Substitutions in a minibinder against an Hpt domain-containing protein

The target was an Hpt domain-containing protein from Roseobacteraceae.

Target sequence: MINWDRVTELREEIGPEDFAEVVEIFLEEVEQVTSRLETAPSMASLGADLHFLKGGALNLGFNAFSTLCQAGETSCAEGTPESVDIARILQAYAESKAEFQAQLNA

Starting binder: HMTPKEQKRYKELSKIVYKRLDEIVNNGGKDLSGVVEKIAKGASKMALEIMLKYLAHLFMQDSDKTKGKNIVKYITIVEKALRKL

The predicted pose of the binder on its target:
């Protein structure tokens, strides 16, 4: 679910003393988009939203979440945005975040 | 929360900040931390908050990762400046 090699790389880039704060900022940016998808999804912007979430997921190492975002982005590009399983995508984010935070607190 | 006047100021400042940060981040991979430090020293709290959010946005969009190391440095500079306020 998580690419822990990417997480380690990111931690080294940020520095251990700032990592938690900077990651929290990244998660806040992701969650502005995921909360909009949860409460007021727009078929017109769904492709762009999934593109953003894919990029963010890759940079955080949330590989499972990124894969689902990519599949949804592809569906939007093919003209079938209604086929995107937004609930599954949001669940994958929540599961990834929980795994990520559990490991950070270990 | 924000008055209409504050919302207008925020939108205007965001345009200036976004444009400047785009120029800094897309400078051929060049590390412009010194420029970011100067900007952050003179920036209002509102400007620092806009900078931080937009830099995080740019980092999350950076698929080729050539700019990511610089963006992280810029985020750290802005975040530290914001903590001093």
């Amino acid at each position: 679910m998580i690419n822990w090699d990417r997480v380690t790389e990111l931690r080294e880039e940020i520095g251990p003393e700032d990592f938690a704060e900077v990651v929290e900022i990244f998660l806040e940016e992701v969650e502005q988009v995921t909360s909009r998808l949860e409460t007021a999804p727009s078929m017109a912007s769904l492709g762009a939203d999934l593109h953003f979430l894919k990029g963010g997921a890759l940079n955080l190492g949330f590989n499972a979440f990124s894969t689902l975002c990519q599949a949804g982005e592809t569906s939007c590009a093919e003209g079938t945005p209604e086929s995107v399983d937004i609930a599954r995508i949001l669940q994958a984010y929540a599961e990834s975040k929980a795994e990520f935070q559990a490991q950070l607190n270990a | 929360h924000m008055t209409p006047k504050e919302q207008k100021r925020y939108k205007e400042l965001s345009k200036i900040v976004y444009k400047r940060l785009d120029e800094i981040v897309n400078n051929g991979g060049k590390d412009l931390s010194g420029v970011v430090e100067k900007i952050a020293k003179g920036a209002s709290k509102m400007a620092l908050e806009i900078m931080l959010k937009y830099l995080a946005h740019l980092f999350m969009q950076d698929s080729d990762k050539t700019k990511g190391k610089n963006i992280v440095k810029y985020i750290t500079i802005v975040e530290k400046a914001l903590r001093k306020l």

All structures and binding effects described here were computed, and none was measured.

The first variant, A56V, enlarged a residue in the binder's third helix that rested against target Phe26. Computed binding was essentially unchanged, and the starting binder remained the working design. Valine also reached target Ile25 and Glu29, but binder Met60 lost touch with target Leu60, perhaps offsetting that gain.

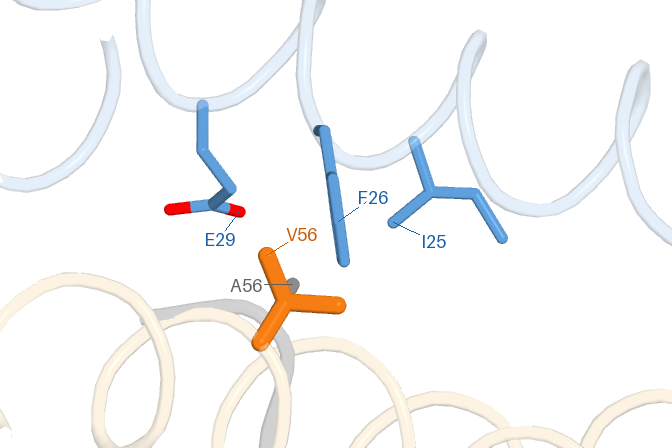
A56V beside target Ile25, Phe26 and Glu29, with the old side chain gray, the new one orange and target residues blue. In every panel, a dashed line is a polar contact in that particular model; the text goes by what most predictions agree on, which may be fewer bonds.

F59L+T76H changed binder Phe59, which lay against target Leu10, Phe26 and Asn59, and Thr76, which grazed target Ile14 and Asp18 from the fourth helix. The variant was predicted to bind more weakly. It had no reliable bound structure, leaving the responsible substitution unclear.

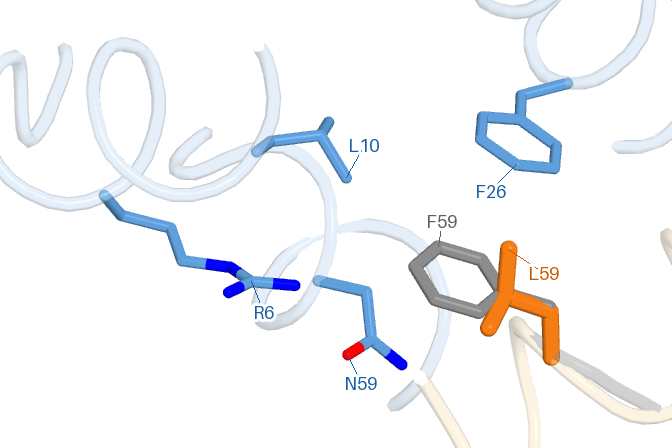
F59L overlaid on the earlier pose, near target Leu10, Phe26 and Asn59.

K53Q+A56S replaced the lysine salt-bridged to target Glu29 and the alanine beside target Phe26. Computed binding went down. The pose was uncertain, but losing a charge pair could have contributed.

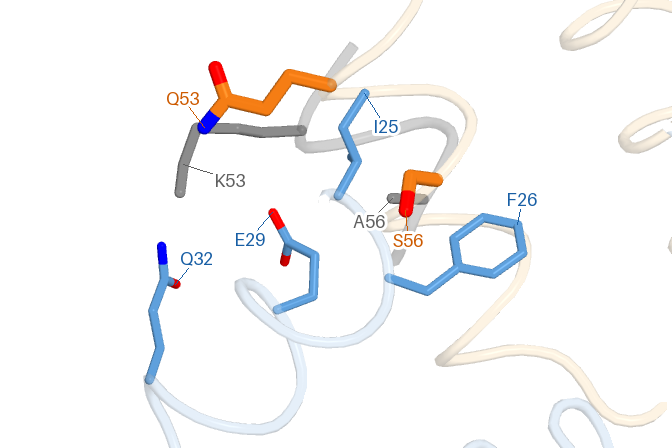
K53Q+A56S with target Ile25, Phe26 and Glu29.

K53H+M60W altered the same lysine along with binder Met60, which nestled among target Phe26, Phe52, Gly56 and Leu60. The pair was computed to be unfavorable. No dependable pose emerged; tryptophan may have been too bulky for a space that suited flexible methionine.

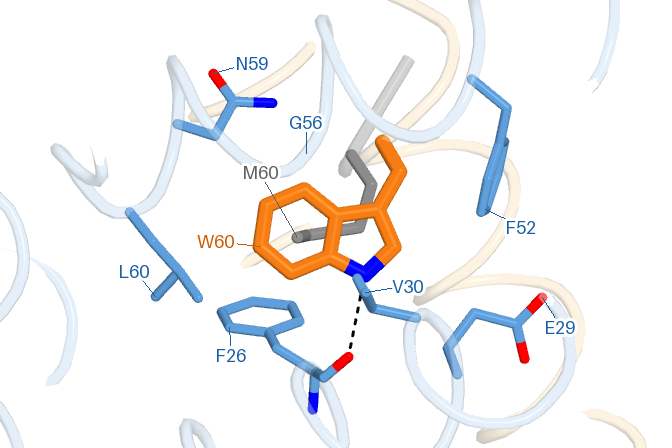
M60W among target Phe26, Phe52, Gly56 and Leu60.

F59Q+M60R put polar side chains at two neighboring positions that both touched target Phe26. Computed binding fell sharply. The binder could not be placed with confidence, plausibly because it had lost much of its hydrophobic contact surface.

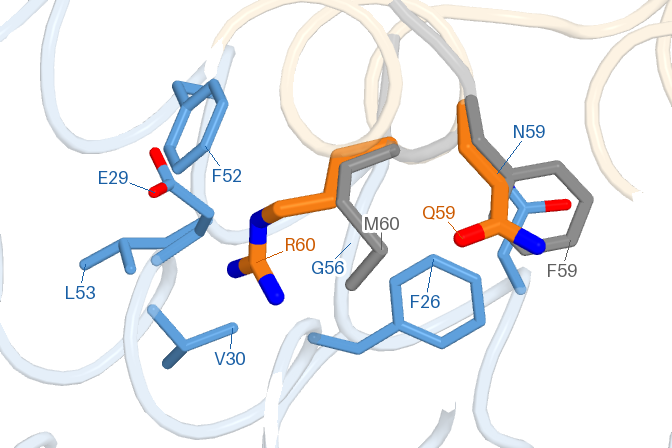
F59Q+M60R overlaid on the earlier pose, near target Phe26, Phe52 and Asn59.

In the fourth helix, V72I+E79K changed a valine touching target Glu13 and Ile14 and a glutamate close to target Asp18 and Glu21. This variant was predicted to bind more tightly and became the working design. Isoleucine additionally reached target Phe26, while lysine contacted target Asp18 and Val22 and formed a salt bridge with Glu21. Turning repulsion into attraction likely helped, although neither substitution was tested alone.

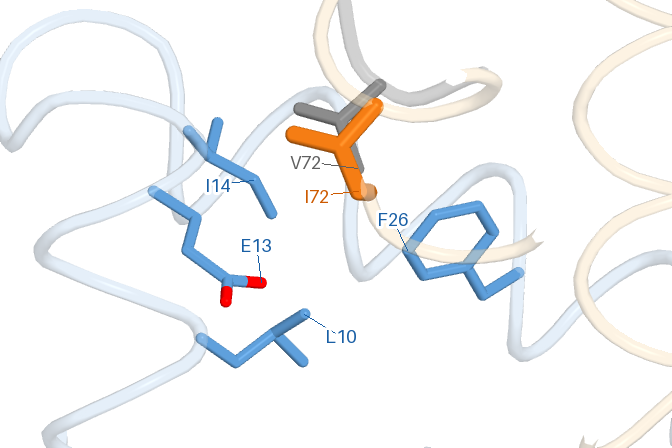
V72I with target Glu13, Ile14 and Phe26.

D62Y changed a binder loop residue whose backbone hydrogen-bonded to target Asn59. Predicted binding stayed about level, so aspartate was retained. The bond survived, as a backbone interaction can, though binder Gln61 lost contact with target Phe52.

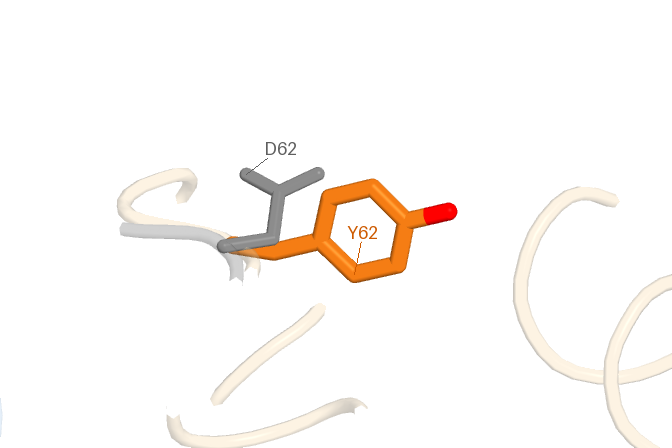
D62Y, with no target residue close enough to draw.

K69R exchanged one positive residue for another at a fourth-helix position that only brushed target Glu13. It was computed to be neutral and was not kept. Arginine found no lasting partner, suggesting a peripheral position.

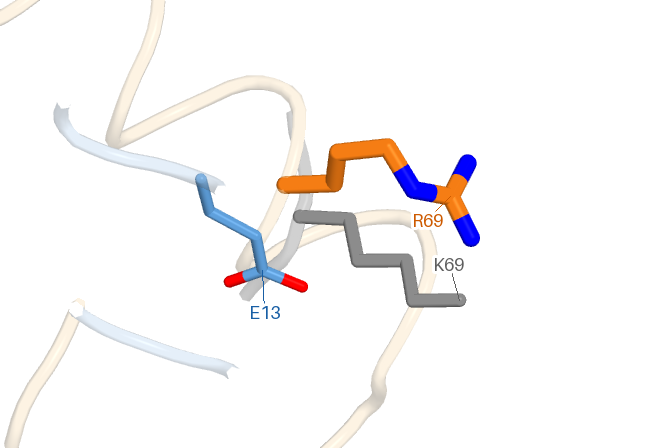
K69R near target Glu13.

A56G+F59E trimmed the alanine beside target Phe26 and put an acid in place of the phenylalanine against target Leu10, Phe26 and Asn59. The variant was predicted to bind far more weakly. Its pose was unresolved; burying a charge is costly and glycine can loosen a helix, so either might have contributed.

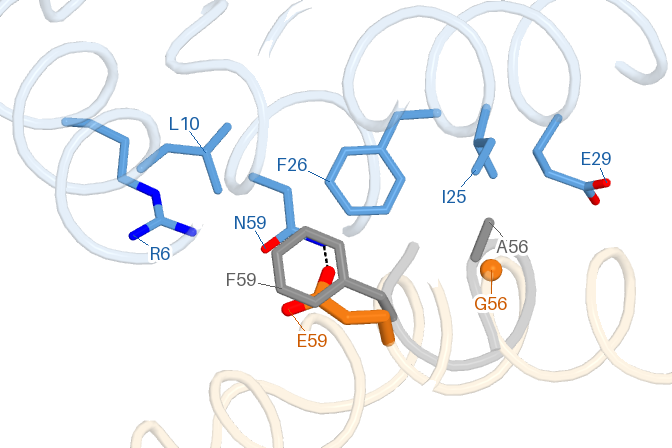
A56G+F59E near target Leu10, Ile25, Phe26 and Asn59.

I72S+R83F replaced the isoleucine against target Glu13, Ile14 and Phe26 and a fourth-helix arginine paired with target Asp18. Computed binding dropped steeply. No trustworthy pose remained, perhaps because a hydrophobic contact and a salt bridge were removed together.

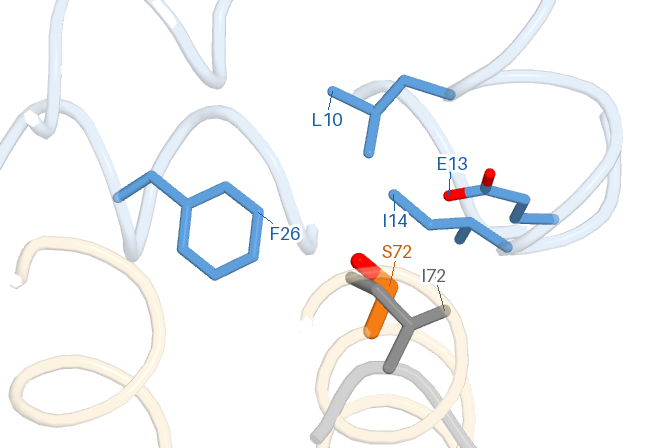
I72S with target Glu13, Ile14 and Phe26.

I72E changed that same isoleucine alone. The substitution was computed to be unfavorable. Glutamate formed a salt bridge with target Arg6 and touched Leu10, and binder Lys69 and Thr76 gained polar contacts. These apparently could not repay the cost of leaving target Ile14 and Phe26 and placing an acid beside Glu13.

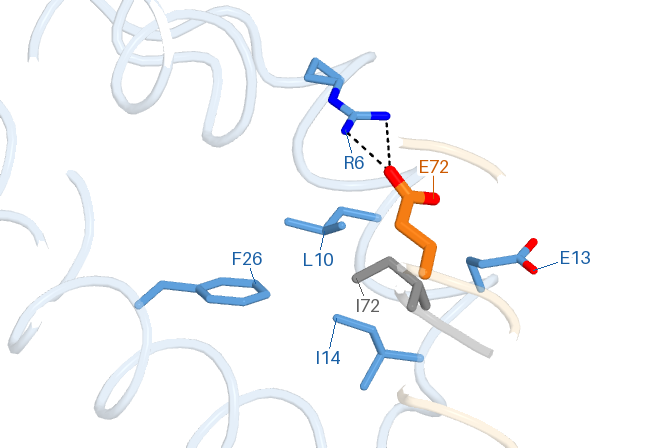
I72E with target Arg6, Leu10, Glu13 and Ile14.

G68R added a long side chain at a fourth-helix position with no persistent target contact. Computed binding went up, and Arg68 joined the working design. It formed a salt bridge with target Glu13 and a hydrogen bond with Asn59, probably outweighing repulsion from target Arg6. The pose also shifted: binder Phe59 gained target Glu13 and Ile14, both it and binder Ala56 left target Phe26, and binder Lys53 traded its bridge to target Glu29 for contact with Ile25.

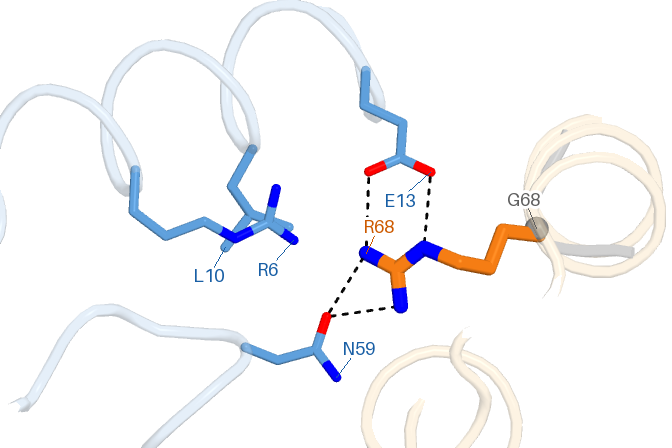
G68R near target Arg6, Glu13 and Asn59, with the old binder overlaid on the new pose.

T76K replaced a threonine lightly touching target Asp18. Predicted binding hardly moved, and the working design stayed as it was. Lysine bridged to target Glu17 and Asp18, but contacts lost by binder Lys53 and Ile72 may have canceled the benefit.

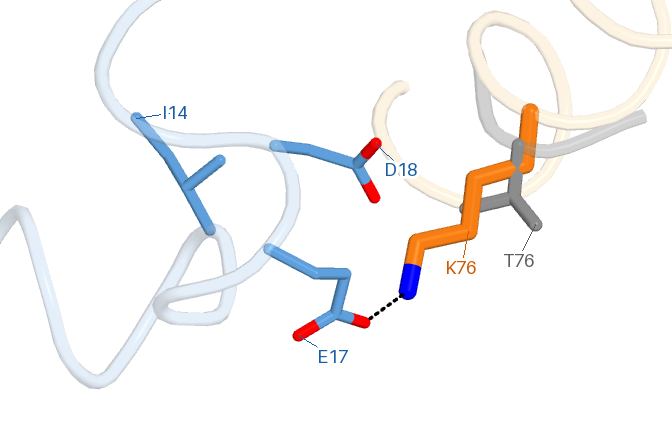
T76K with target Ile14, Glu17 and Asp18.

F59L+I72W shrank the residue now against target Leu10, Glu13 and Ile14 and enlarged another beside Glu13. The combination was computed to be strongly unfavorable. Without a reliable pose, crowding by tryptophan was only a possible explanation.

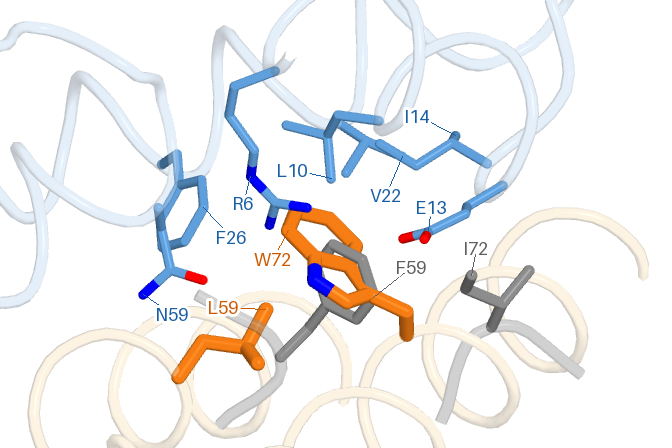
F59L+I72W near target Leu10, Glu13, Ile14 and Phe26.

F59I swapped the ring against target Leu10, Glu13 and Ile14 for a branched hydrophobic side chain. Computed binding held roughly steady, and phenylalanine stayed. Isoleucine only grazed target Val22 and Asn59, so the contacts did not explain this tolerance.

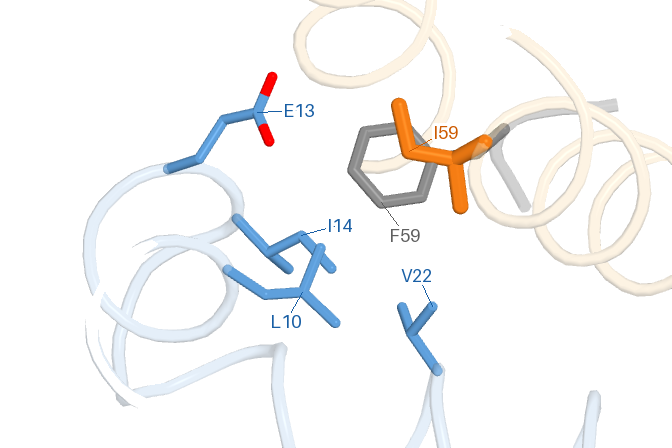
F59I with target Leu10, Glu13, Ile14 and Val22.

F59D placed a short acid at the same site. This variant was predicted to bind much more weakly. It had no well-defined pose, and a negative charge probably suited neither the target's hydrophobic Leu10 and Ile14 nor its acidic Glu13.

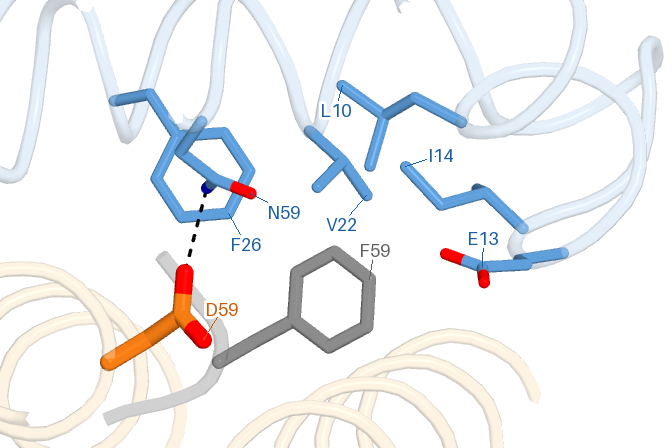
F59D near target Leu10, Glu13 and Ile14.

I72V+T76K shortened the isoleucine beside target Glu13 and again replaced the threonine near target Asp18. Computed binding rose, and both substitutions were carried forward. Valine settled against target Ile14, while lysine bridged to Glu17 and Asp18 and hydrogen-bonded to the Ile14 backbone. Since T76K alone had been neutral, the smaller valine may have let the lysine seat better.

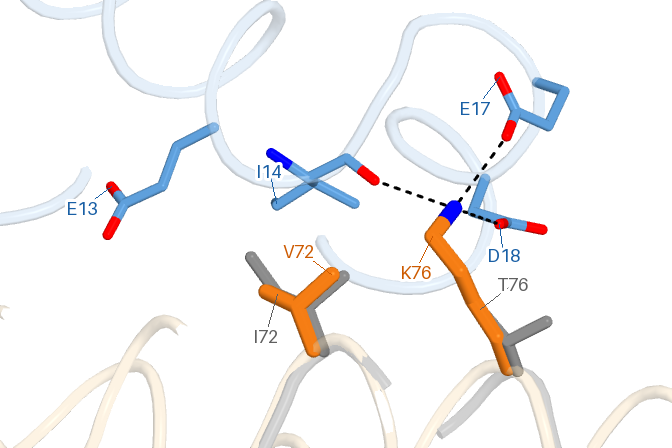
I72V+T76K with target Glu13, Ile14, Glu17 and Asp18.

H57R+M60I changed a third-helix histidine that hydrogen-bonded to target Glu29 and touched Phe52, plus the methionine against target Leu10, Val23, Phe26 and Asn59. Computed binding went far down. Arginine formed a salt bridge with target Glu29, while isoleucine touched target Phe26 and Gly56 but not Leu10 or Val23. Losing methionine's reach was a plausible cause, though the two effects were not separated.

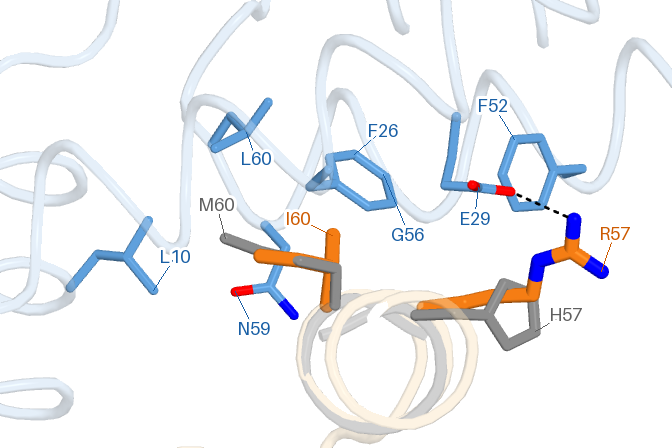
H57R+M60I with target Leu10, Phe26, Glu29 and Phe52.

A56T enlarged the alanine that now rested on target Ile25. The variant was predicted to bind more tightly and became the working design. Threonine touched target Val22, Ile25 and Phe26, although binder Ile75 lost contact with Val22. Similarly sized valine had been neutral before the pose shifted, so the benefit may have depended on the new setting or on threonine's hydroxyl.

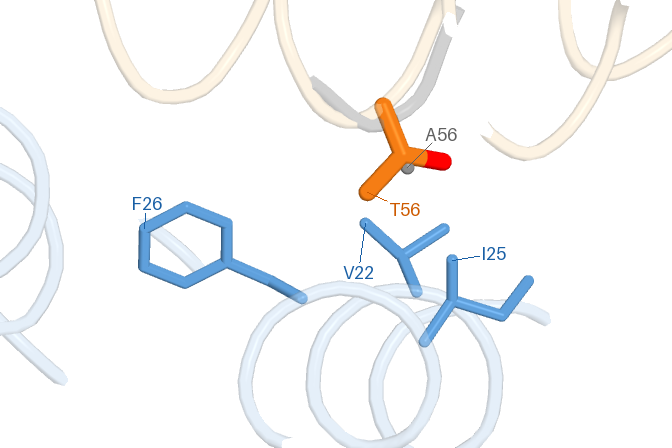
A56T with target Val22, Ile25 and Phe26.

The best design overall carried A56T+G68R+T76K+E79K, with position 72 back at valine. It was predicted to bind far more tightly than the start, with a confidently modeled interface.

Final binder: HMTPKEQKRYKELSKIVYKRLDEIVNNGGKDLSGVVEKIAKGASKMALEIMLKYLTHLFMQDSDKTKRKNIVKYIKIVKKALRKL

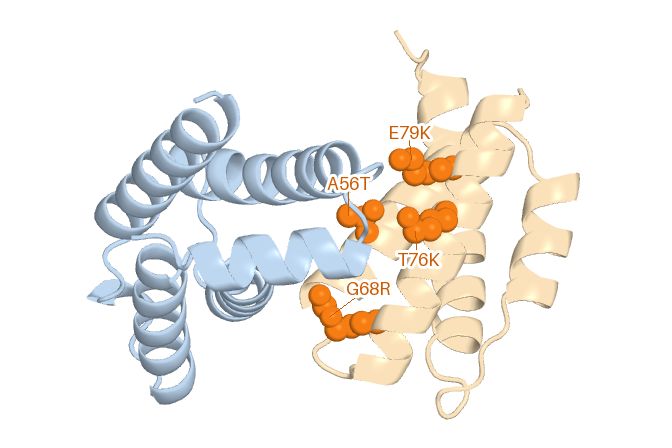
The final complex, with the target pale blue, the binder pale orange and side chains that differ from the start as orange spheres.

The predictions favored a binder whose third helix covered the target's hydrophobic patch around Leu10, Ile14, Val22, Ile25 and Phe26. On the binder, that meant Leu52, a compact threonine at 56, a hydrophobic residue at 59 (phenylalanine or isoleucine) and flexible methionine at 60. Beside them, binder His57 and Gln61 made hydrogen bonds and lay against target Phe52.

On the fourth helix, the predictions favored a modest hydrophobic side chain at 72, with valine preferred alongside Lys76, and positive residues at 68, 76 and 79 facing target Glu13, Glu17, Asp18 and Glu21. They argued against acids at binder positions 59 and 72, and probably 79. Replacing Met60, or putting serine or tryptophan at 72, also looked unfavorable, although those substitutions were only tested in pairs.